# Designing a minibinder against holo-[acyl-carrier-protein] synthase

The site posed a problem of mixed chemistry: a binder had to satisfy the backbone hydrogen-bonding groups of exposed β-strands while accommodating both hydrophobic side chains and long, positively charged ones. The target was a holo-[acyl-carrier-protein] synthase from the unclassified Parcubacteria group, and the binder was a 94-residue miniprotein. All structures and binding effects described here were computed, and would need to be confirmed by experiment.

Target sequence: MKSIGIDIVEVKRFRNVPYKKGSVFYSKIFSDAEIKYCLSKDDPYPHFAARFAAKEAVLKCLKSTIYKIKEVEILNDKKGVPFVRLHGRKSLVVSRFLISLSHTKDQAAAIAFLQ

Starting binder sequence: GVEEIEDPDGDISIRIEAFREDDGKLVTRLEVVYRENGNVWTVIIYFPSEEKNLSPLEVIKKNMDEVVKELRKMIDDPETAEKIISLLKKLVNQ

Predicted complex (target, then binder):
């Protein structure tokens, strides 16, 4: 089974809700590891937007599942390349994911491929 | 718990984890993260188990032939697939 998903996100969705420790808005979308990664950047908001876009792209690949956005975790390997970790749910027996993300100061985009 | 192994170069990591779903069933998840031709891929295999008290490693070991078959099918480079299979066997047999 093959599927593709794409998503585009305005950075201002996150910039207009600045991160504060304990934020319910951010904790409903992002894992602690994702927040730590984004906050490590000089400007974290394009990175938050890019991860949100990636999660949405992955969810589009999964289609008839009930995965919540936080259950799709976007991480980086030792060389900084993003990859997907999927938590919970057993609607998928076997799957292979590839993702790519990009952003400007104003917009972020992501694509996900499921095999 | 979580069982994991990584190749020396950091190009492959394997995680085996047990967790409970909303209905209380124990599920084993195999996650393989690997680098191939400049891409980093994530392979995920679920092993639902309803009534047995098998450890995550025992679940994978019981299903090893099917796991090997699926990994060879999904991973484009046969050399990469065999490295992953070798690491998985090492993790399961520790």

In the starting model, the binder's fourth strand paired with the target's backbone from V93 to F97, while its third strand lay across target F83 and R85. Each trial made one or two swaps in the working design, meaning the best binder up to that point, and was judged against it.

## Trial 1. V40A+I45H

Versus the starting design, the V40A+I45H variant was predicted to be the stronger binder. Both swaps lay in the fourth strand. Valine at position 40 had touched target V81 and F83, whereas the smaller alanine reached only V81. Histidine at 45 rested on target V94, as isoleucine had.

Elsewhere, binder D11 gained a salt bridge to target K79, while binder E21 stopped packing on target R89 and binder Y46 lost a hydrogen bond to the backbone of target G88. The strand may have settled differently, but neither swap could be credited alone. This variant became the working design.

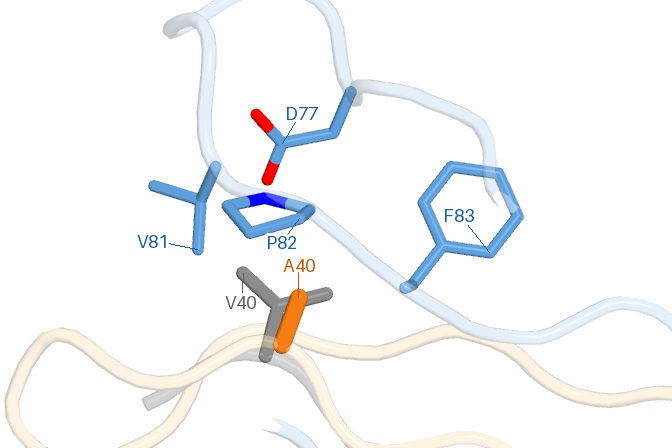
The V40A swap beside target D77, V81, P82 and F83, with the old side chain in gray, the new one in orange and target residues in blue. Here and below, any dashes link polar atoms that lie close in one sampled model; the description keeps to bonds found in a majority of the models.

## Trial 2. E6I+E21D

Predicted affinity following E6I+E21D turned out essentially unchanged. In the first strand, isoleucine gave up the salt bridge between E6 and target K78. In the second, E21 had packed against target K90 and hydrogen-bonded to its backbone, but the shorter aspartate only grazed it. These contacts appeared dispensable at this stage, and the working design stayed as it was.

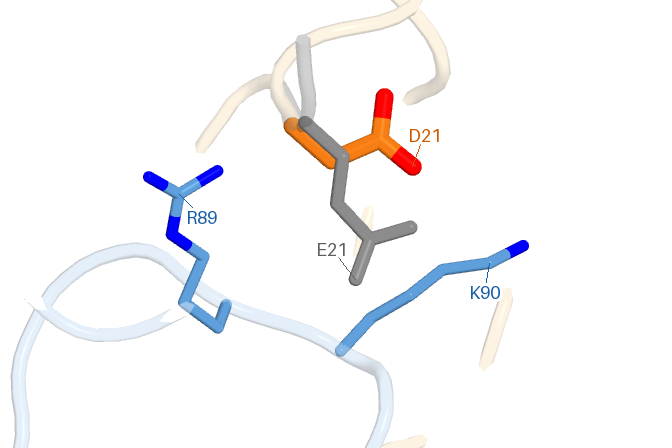
The E21D swap near target R89 and K90.

## Trial 3. Y34D+N39W

Carrying Y34D+N39W, the binder was severely impaired in predicted binding. Y34, in the third strand, had hydrogen-bonded to target R96, and N39, in the fourth, had leaned on target L98. The variant could not be placed reliably, so its contacts were unknown. Aspartate is a poor strand former and tryptophan may have been too bulky, but the cause remained open. Both swaps were discarded.

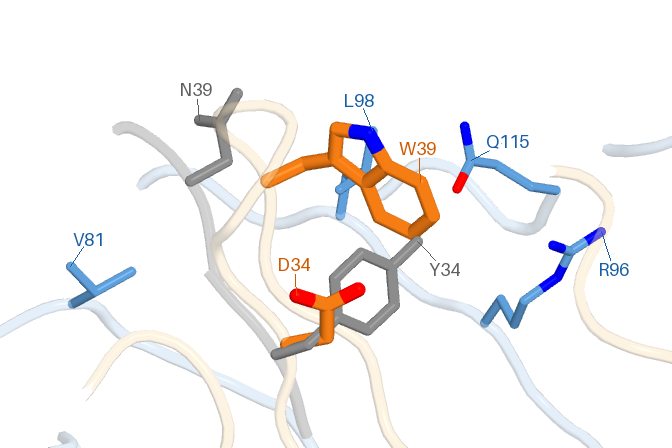
The Y34D and N39W swaps with target V81, R96, L98 and Q115.

## Trial 4. W41A+I44N

Following W41A+I44N, the binder was expected to bind more strongly. The tryptophan had spread over target R96, F97 and L98, while alanine touched only L98. Asparagine at 44 lost the isoleucine's packing on target L86 and F97 but preserved the backbone hydrogen bond to target S95.

Binder D9 also gained a backbone hydrogen bond with target K79, and binder H45 reached target V93, although binder N39 and T42 lost some packing. Less bulk on the fourth strand may have eased its fit, but the contacts did not clearly explain the gain. Both swaps were carried forward.

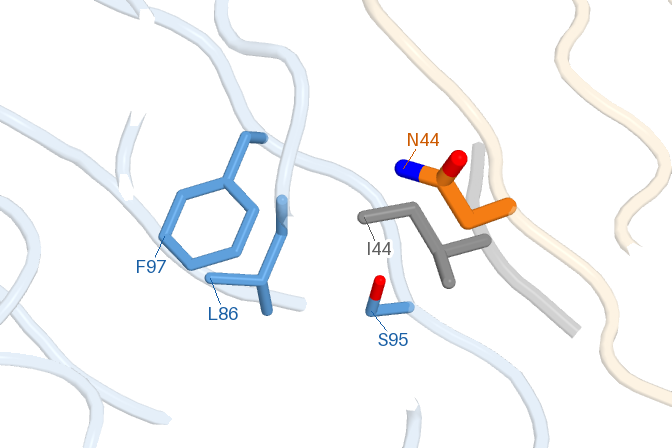
The I44N swap beside target L86, S95 and F97.

## Trial 5. V27W+A40F

With V27W+A40F, modelled recognition of the target deteriorated sharply. V27, in the third strand, had scarcely reached target R89, and A40 had sat against target V81. No dependable binding geometry emerged with the aromatic replacements. Crowding at position 40 would be consistent with trial 1, although the tryptophan could equally have been responsible. The pair was dropped.

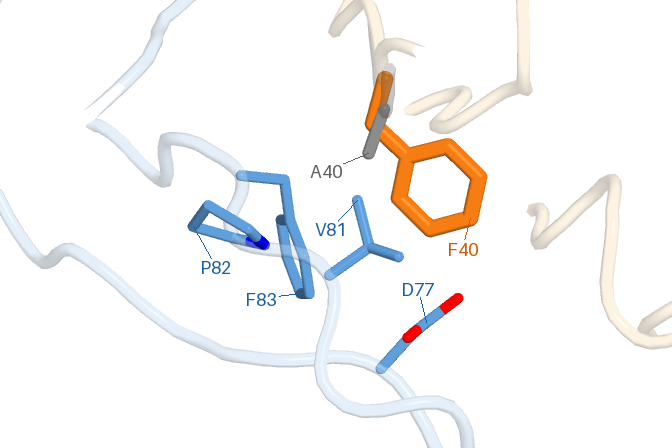
The A40F swap beside target D77, V81, P82 and F83.

## Trial 6. E21N

Versus the working design, the E21N variant was probably the weaker binder in the model. The glutamate had packed on target R89 and hydrogen-bonded to the backbone of R89 and K90; asparagine merely brushed target G88. Binder F19 lost its hold on G88, and a new salt bridge from binder D22 to target R89 did not compensate. Since the similarly short aspartate had been tolerated in trial 2, negative charge near this basic loop may have mattered more than length. E21 was retained.

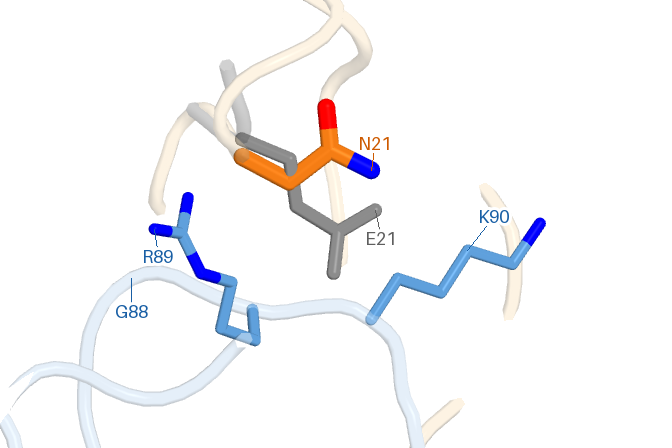
The E21N swap near target G88, R89 and K90.

## Trial 7. R35I+T42L

Computed affinity following R35I+T42L turned out far lower. R35, in the third strand, had formed a salt bridge with target D77 and lain against target K79 despite their like charges. T42 had hydrogen-bonded to the backbone of target V84 and paired through its main chain with target F97. The variant's placement was uncertain, but losing either the charge or the hydroxyl to a hydrocarbon side chain could have removed a polar anchor. Neither swap was kept.

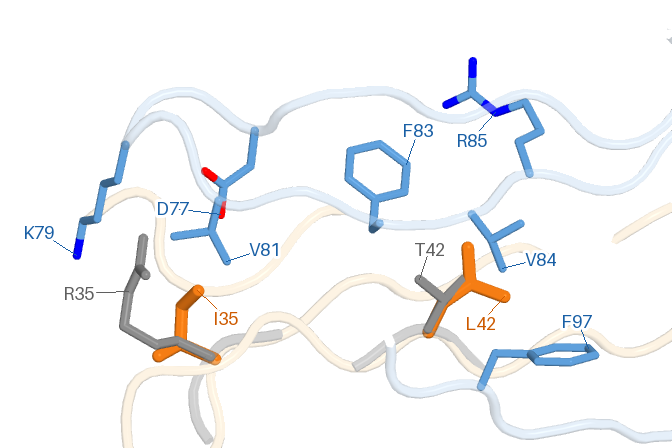
The R35I and T42L swaps among target D77, K79, V81, F83, V84, R85 and F97.

## Trial 8. E31Q+V33T

Carrying E31Q+V33T, the binder was predicted to be greatly impaired. In the third strand, E31 had formed a salt bridge with target R85, and V33 had packed on target F83. The swaps roughly preserved shape, yet gave no trustworthy complex. This suggested that the charge at 31, the hydrophobicity at 33, or both were needed. The working design was unchanged.

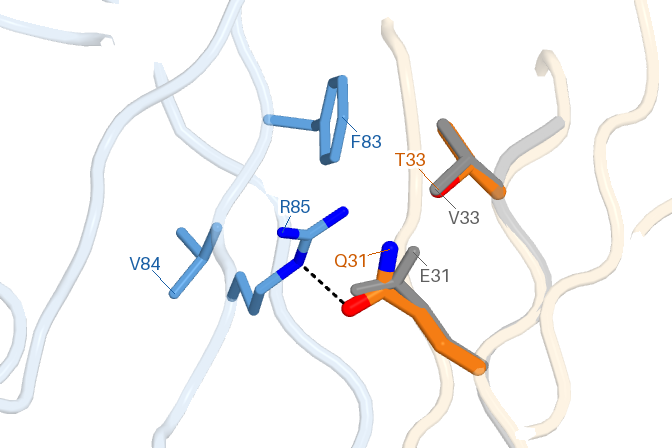
The E31Q and V33T swaps facing target F83, V84 and R85.

## Trial 9. R29Q+E31N

Following R29Q+E31N, the binder was computed to bind much more weakly. Glutamine at 29, in the third strand, kept the arginine's hydrogen bond to the backbone of target L86 and removed a positive charge near target R85. Asparagine at 31 lost the salt bridge to R85 and only skimmed target F83, V84 and R85. As in trial 8, the decline accompanied neutralization of position 31. The combination was set aside.

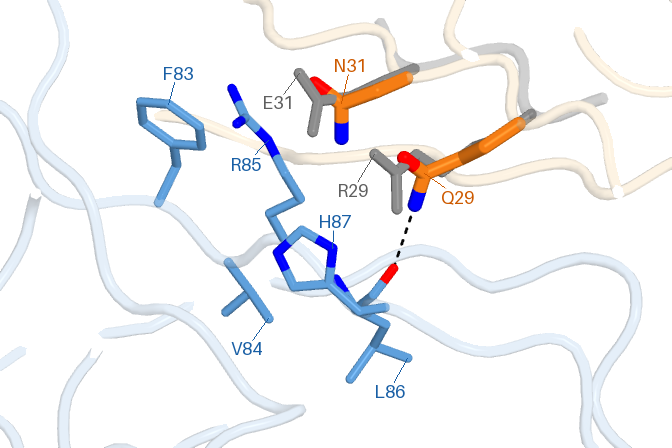
The R29Q and E31N swaps alongside target F83 through H87.

## Trial 10. E6D+A41V

With E6D+A41V, predicted recognition of the target deteriorated. Aspartate at 6 kept the salt bridge to target K78 but no longer packed against it. Valine at 41 added contact with target R96 to the alanine's contact with L98. Because position 6 had tolerated isoleucine, added bulk at 41 seemed the likelier cause, in keeping with trial 4, though it was not tested alone. Neither swap was adopted.

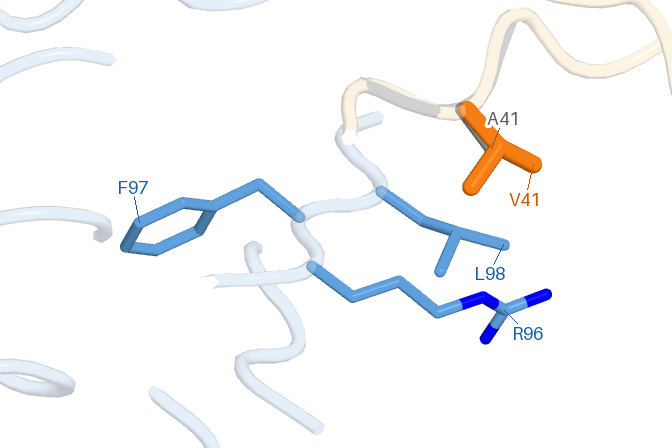
The A41V swap beside target R96, F97 and L98.

## Trial 11. N39H

Versus the working design, the N39H variant was predicted to be about as good a binder. The asparagine made only glancing contact with target V81, L98 and I99, and histidine did likewise while also approaching target S100. The position appeared peripheral, and N39 remained.

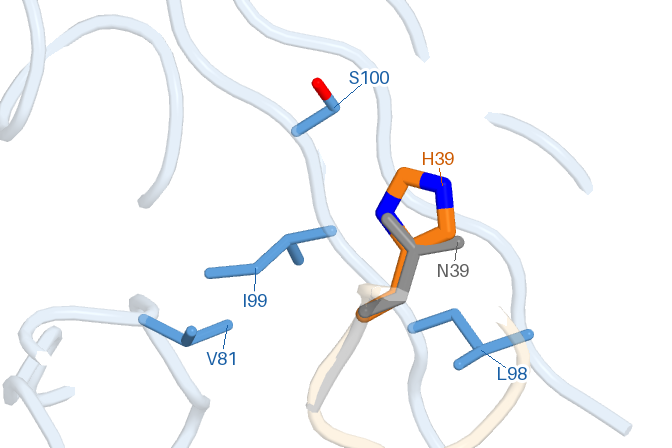
The N39H swap near target V81, L98, I99 and S100.

## Trial 12. F19H+E21T

Modelled affinity following F19H+E21T turned out lower. In the second strand, F19 had rested on target G88, whereas histidine lay against target H87. Threonine at 21 lost the glutamate's contacts with target R89 and K90, and binder Y46 ceased packing on target V93. The result resembled the earlier loss of charge at 21, although histidine may have contributed. The swaps were not retained.

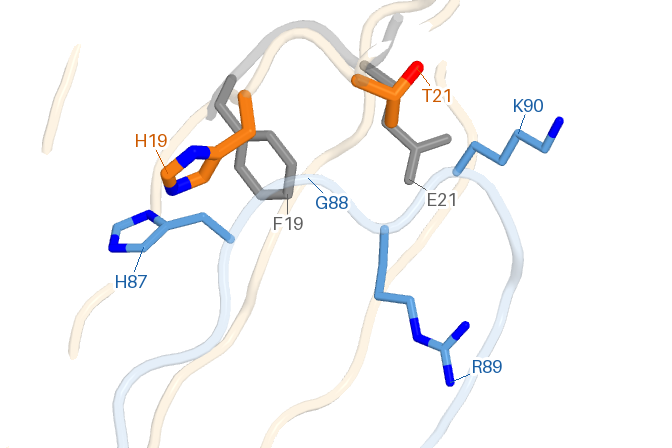
The F19H and E21T swaps near target H87, G88, R89 and K90.

## Trial 13. E36P+M74Q

Carrying E36P+M74Q, the binder was heavily impaired in computed binding, with no reliable placement on the target. E36, in the third strand, had formed a salt bridge with target R96. M74, in the first helix, had covered target V94, S95, R96 and Q115, with a backbone hydrogen bond to R96. Proline removed a charge and may have distorted the strand, while glutamine would have offered a less hydrophobic surface. The working design stood.

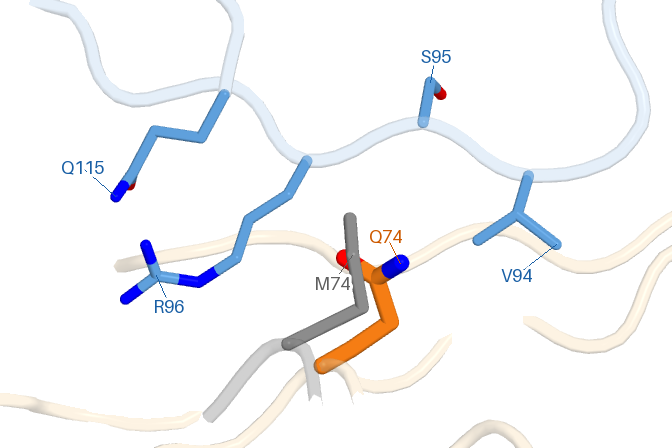
The M74Q swap beside target V94, S95, R96 and Q115.

## Trial 14. R29Q

Following R29Q alone, the binder was predicted to bind much more strongly. Glutamine again preserved the hydrogen bond to the backbone of target L86 without placing a positive charge beside target R85, so relief of repulsion was the likely explanation. Binder F19 gained packing on target R89, binder E21 formed a salt bridge with it, and binder T42 regained packing on target V84, while binder D9, H45 and Y46 each shed a contact.

This result also traced the decline in trial 9 to E31N, the only difference between the two variants. R29Q entered the working design.

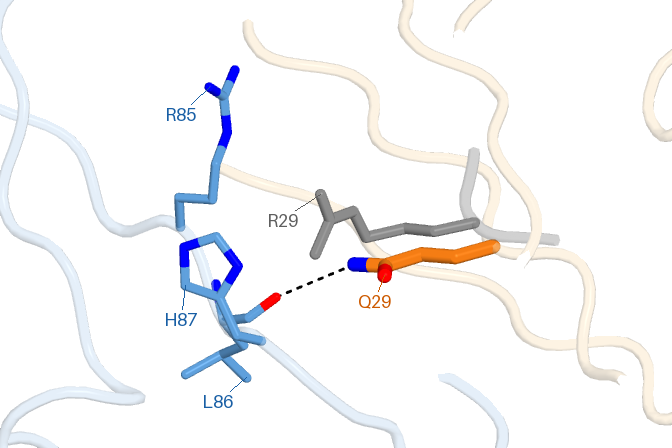
The R29Q swap beside target R85, L86 and H87.

## Trial 15. V43I+Y46W

With V43I+Y46W, modelled recognition of the target improved. In the fourth strand, isoleucine at 43 lay on target R96, as valine had. Tryptophan at 46 kept the tyrosine's packing on target R89, L92 and V93 and its backbone bond to V93, and extended to target L86, V94 and S95. The larger ring plausibly filled this partly hydrophobic patch better, though its effect was not isolated. Both swaps were carried forward.

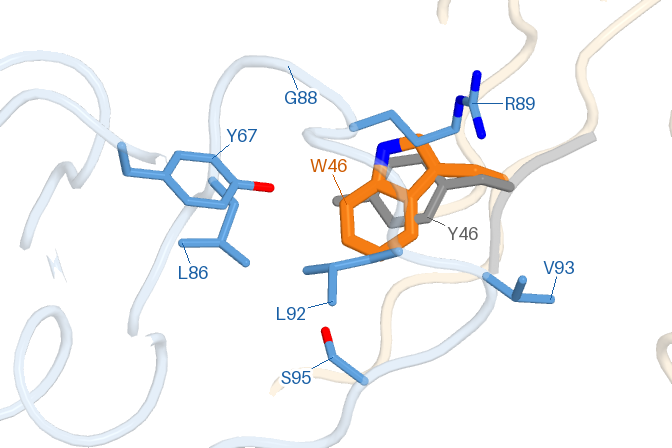
The Y46W swap among target Y67, L86, G88, R89, L92, V93 and S95.

## Trial 16. E6R+E31G

Versus the working design, the E6R+E31G variant was predicted to be a far weaker binder. Arginine at 6 replaced the salt bridge to target K78 with a like-charge encounter, and glycine at 31 abandoned target R85. Binder F19 and E21 lost their contacts with target R89, and binder W46 no longer packed on target S95. Earlier results pointed to the loss of E31, though repulsion at position 6 may have added to it. Both swaps were rejected.

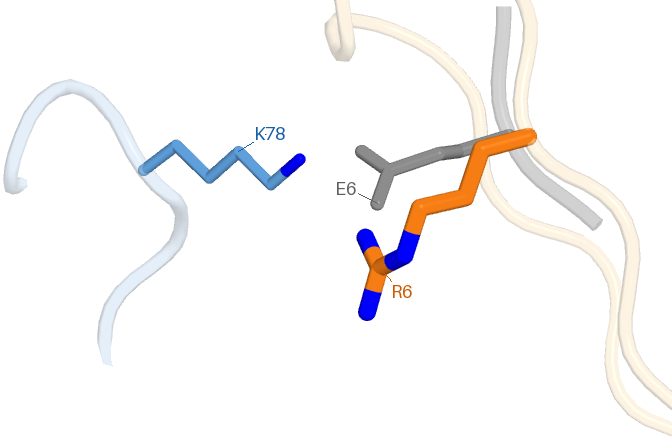
The E6R swap beside target K78.

## The resulting design

The best design overall came from trial 15 and carried R29Q+V40A+W41A+V43I+I44N+I45H+Y46W. Its interface was modelled with confidence, and its predicted binding was far better than that of the starting design.

Final binder sequence: GVEEIEDPDGDISIRIEAFREDDGKLVTQLEVVYRENGNAATINHWFPSEEKNLSPLEVIKKNMDEVVKELRKMIDDPETAEKIISLLKKLVNQ

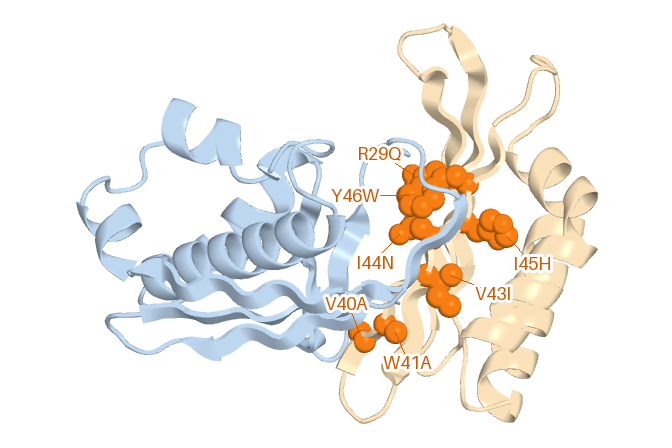
The final complex, with the target in pale blue, the binder in pale orange and the side chains that differ from the start as orange spheres.

## What the target asked of a binder

The predictions favored a binder strand paired with the backbone of target V93, S95 and F97. Along it, they favored small side chains at 40 and 41 and a large aromatic at 46, although these preferences came from paired swaps. Binder V33 and M74 supplied hydrophobic cover for target F83 and V94, while binder R35, T42, Y34 and E36 provided polar contacts with target D77, V84 and R96. All were worth preserving, though none was tested singly.

The clearest preferences concerned charge. The models favored glutamate at 31 opposite target R85, a neutral hydrogen-bonding residue at 29, and an acidic residue at 21 near target R89 and K90. Positions 6 and 39 tolerated some substitution. The features to avoid were a positive charge at 29, loss of the acid at 31 or 21 and, more tentatively, extra bulk at 40 and 41.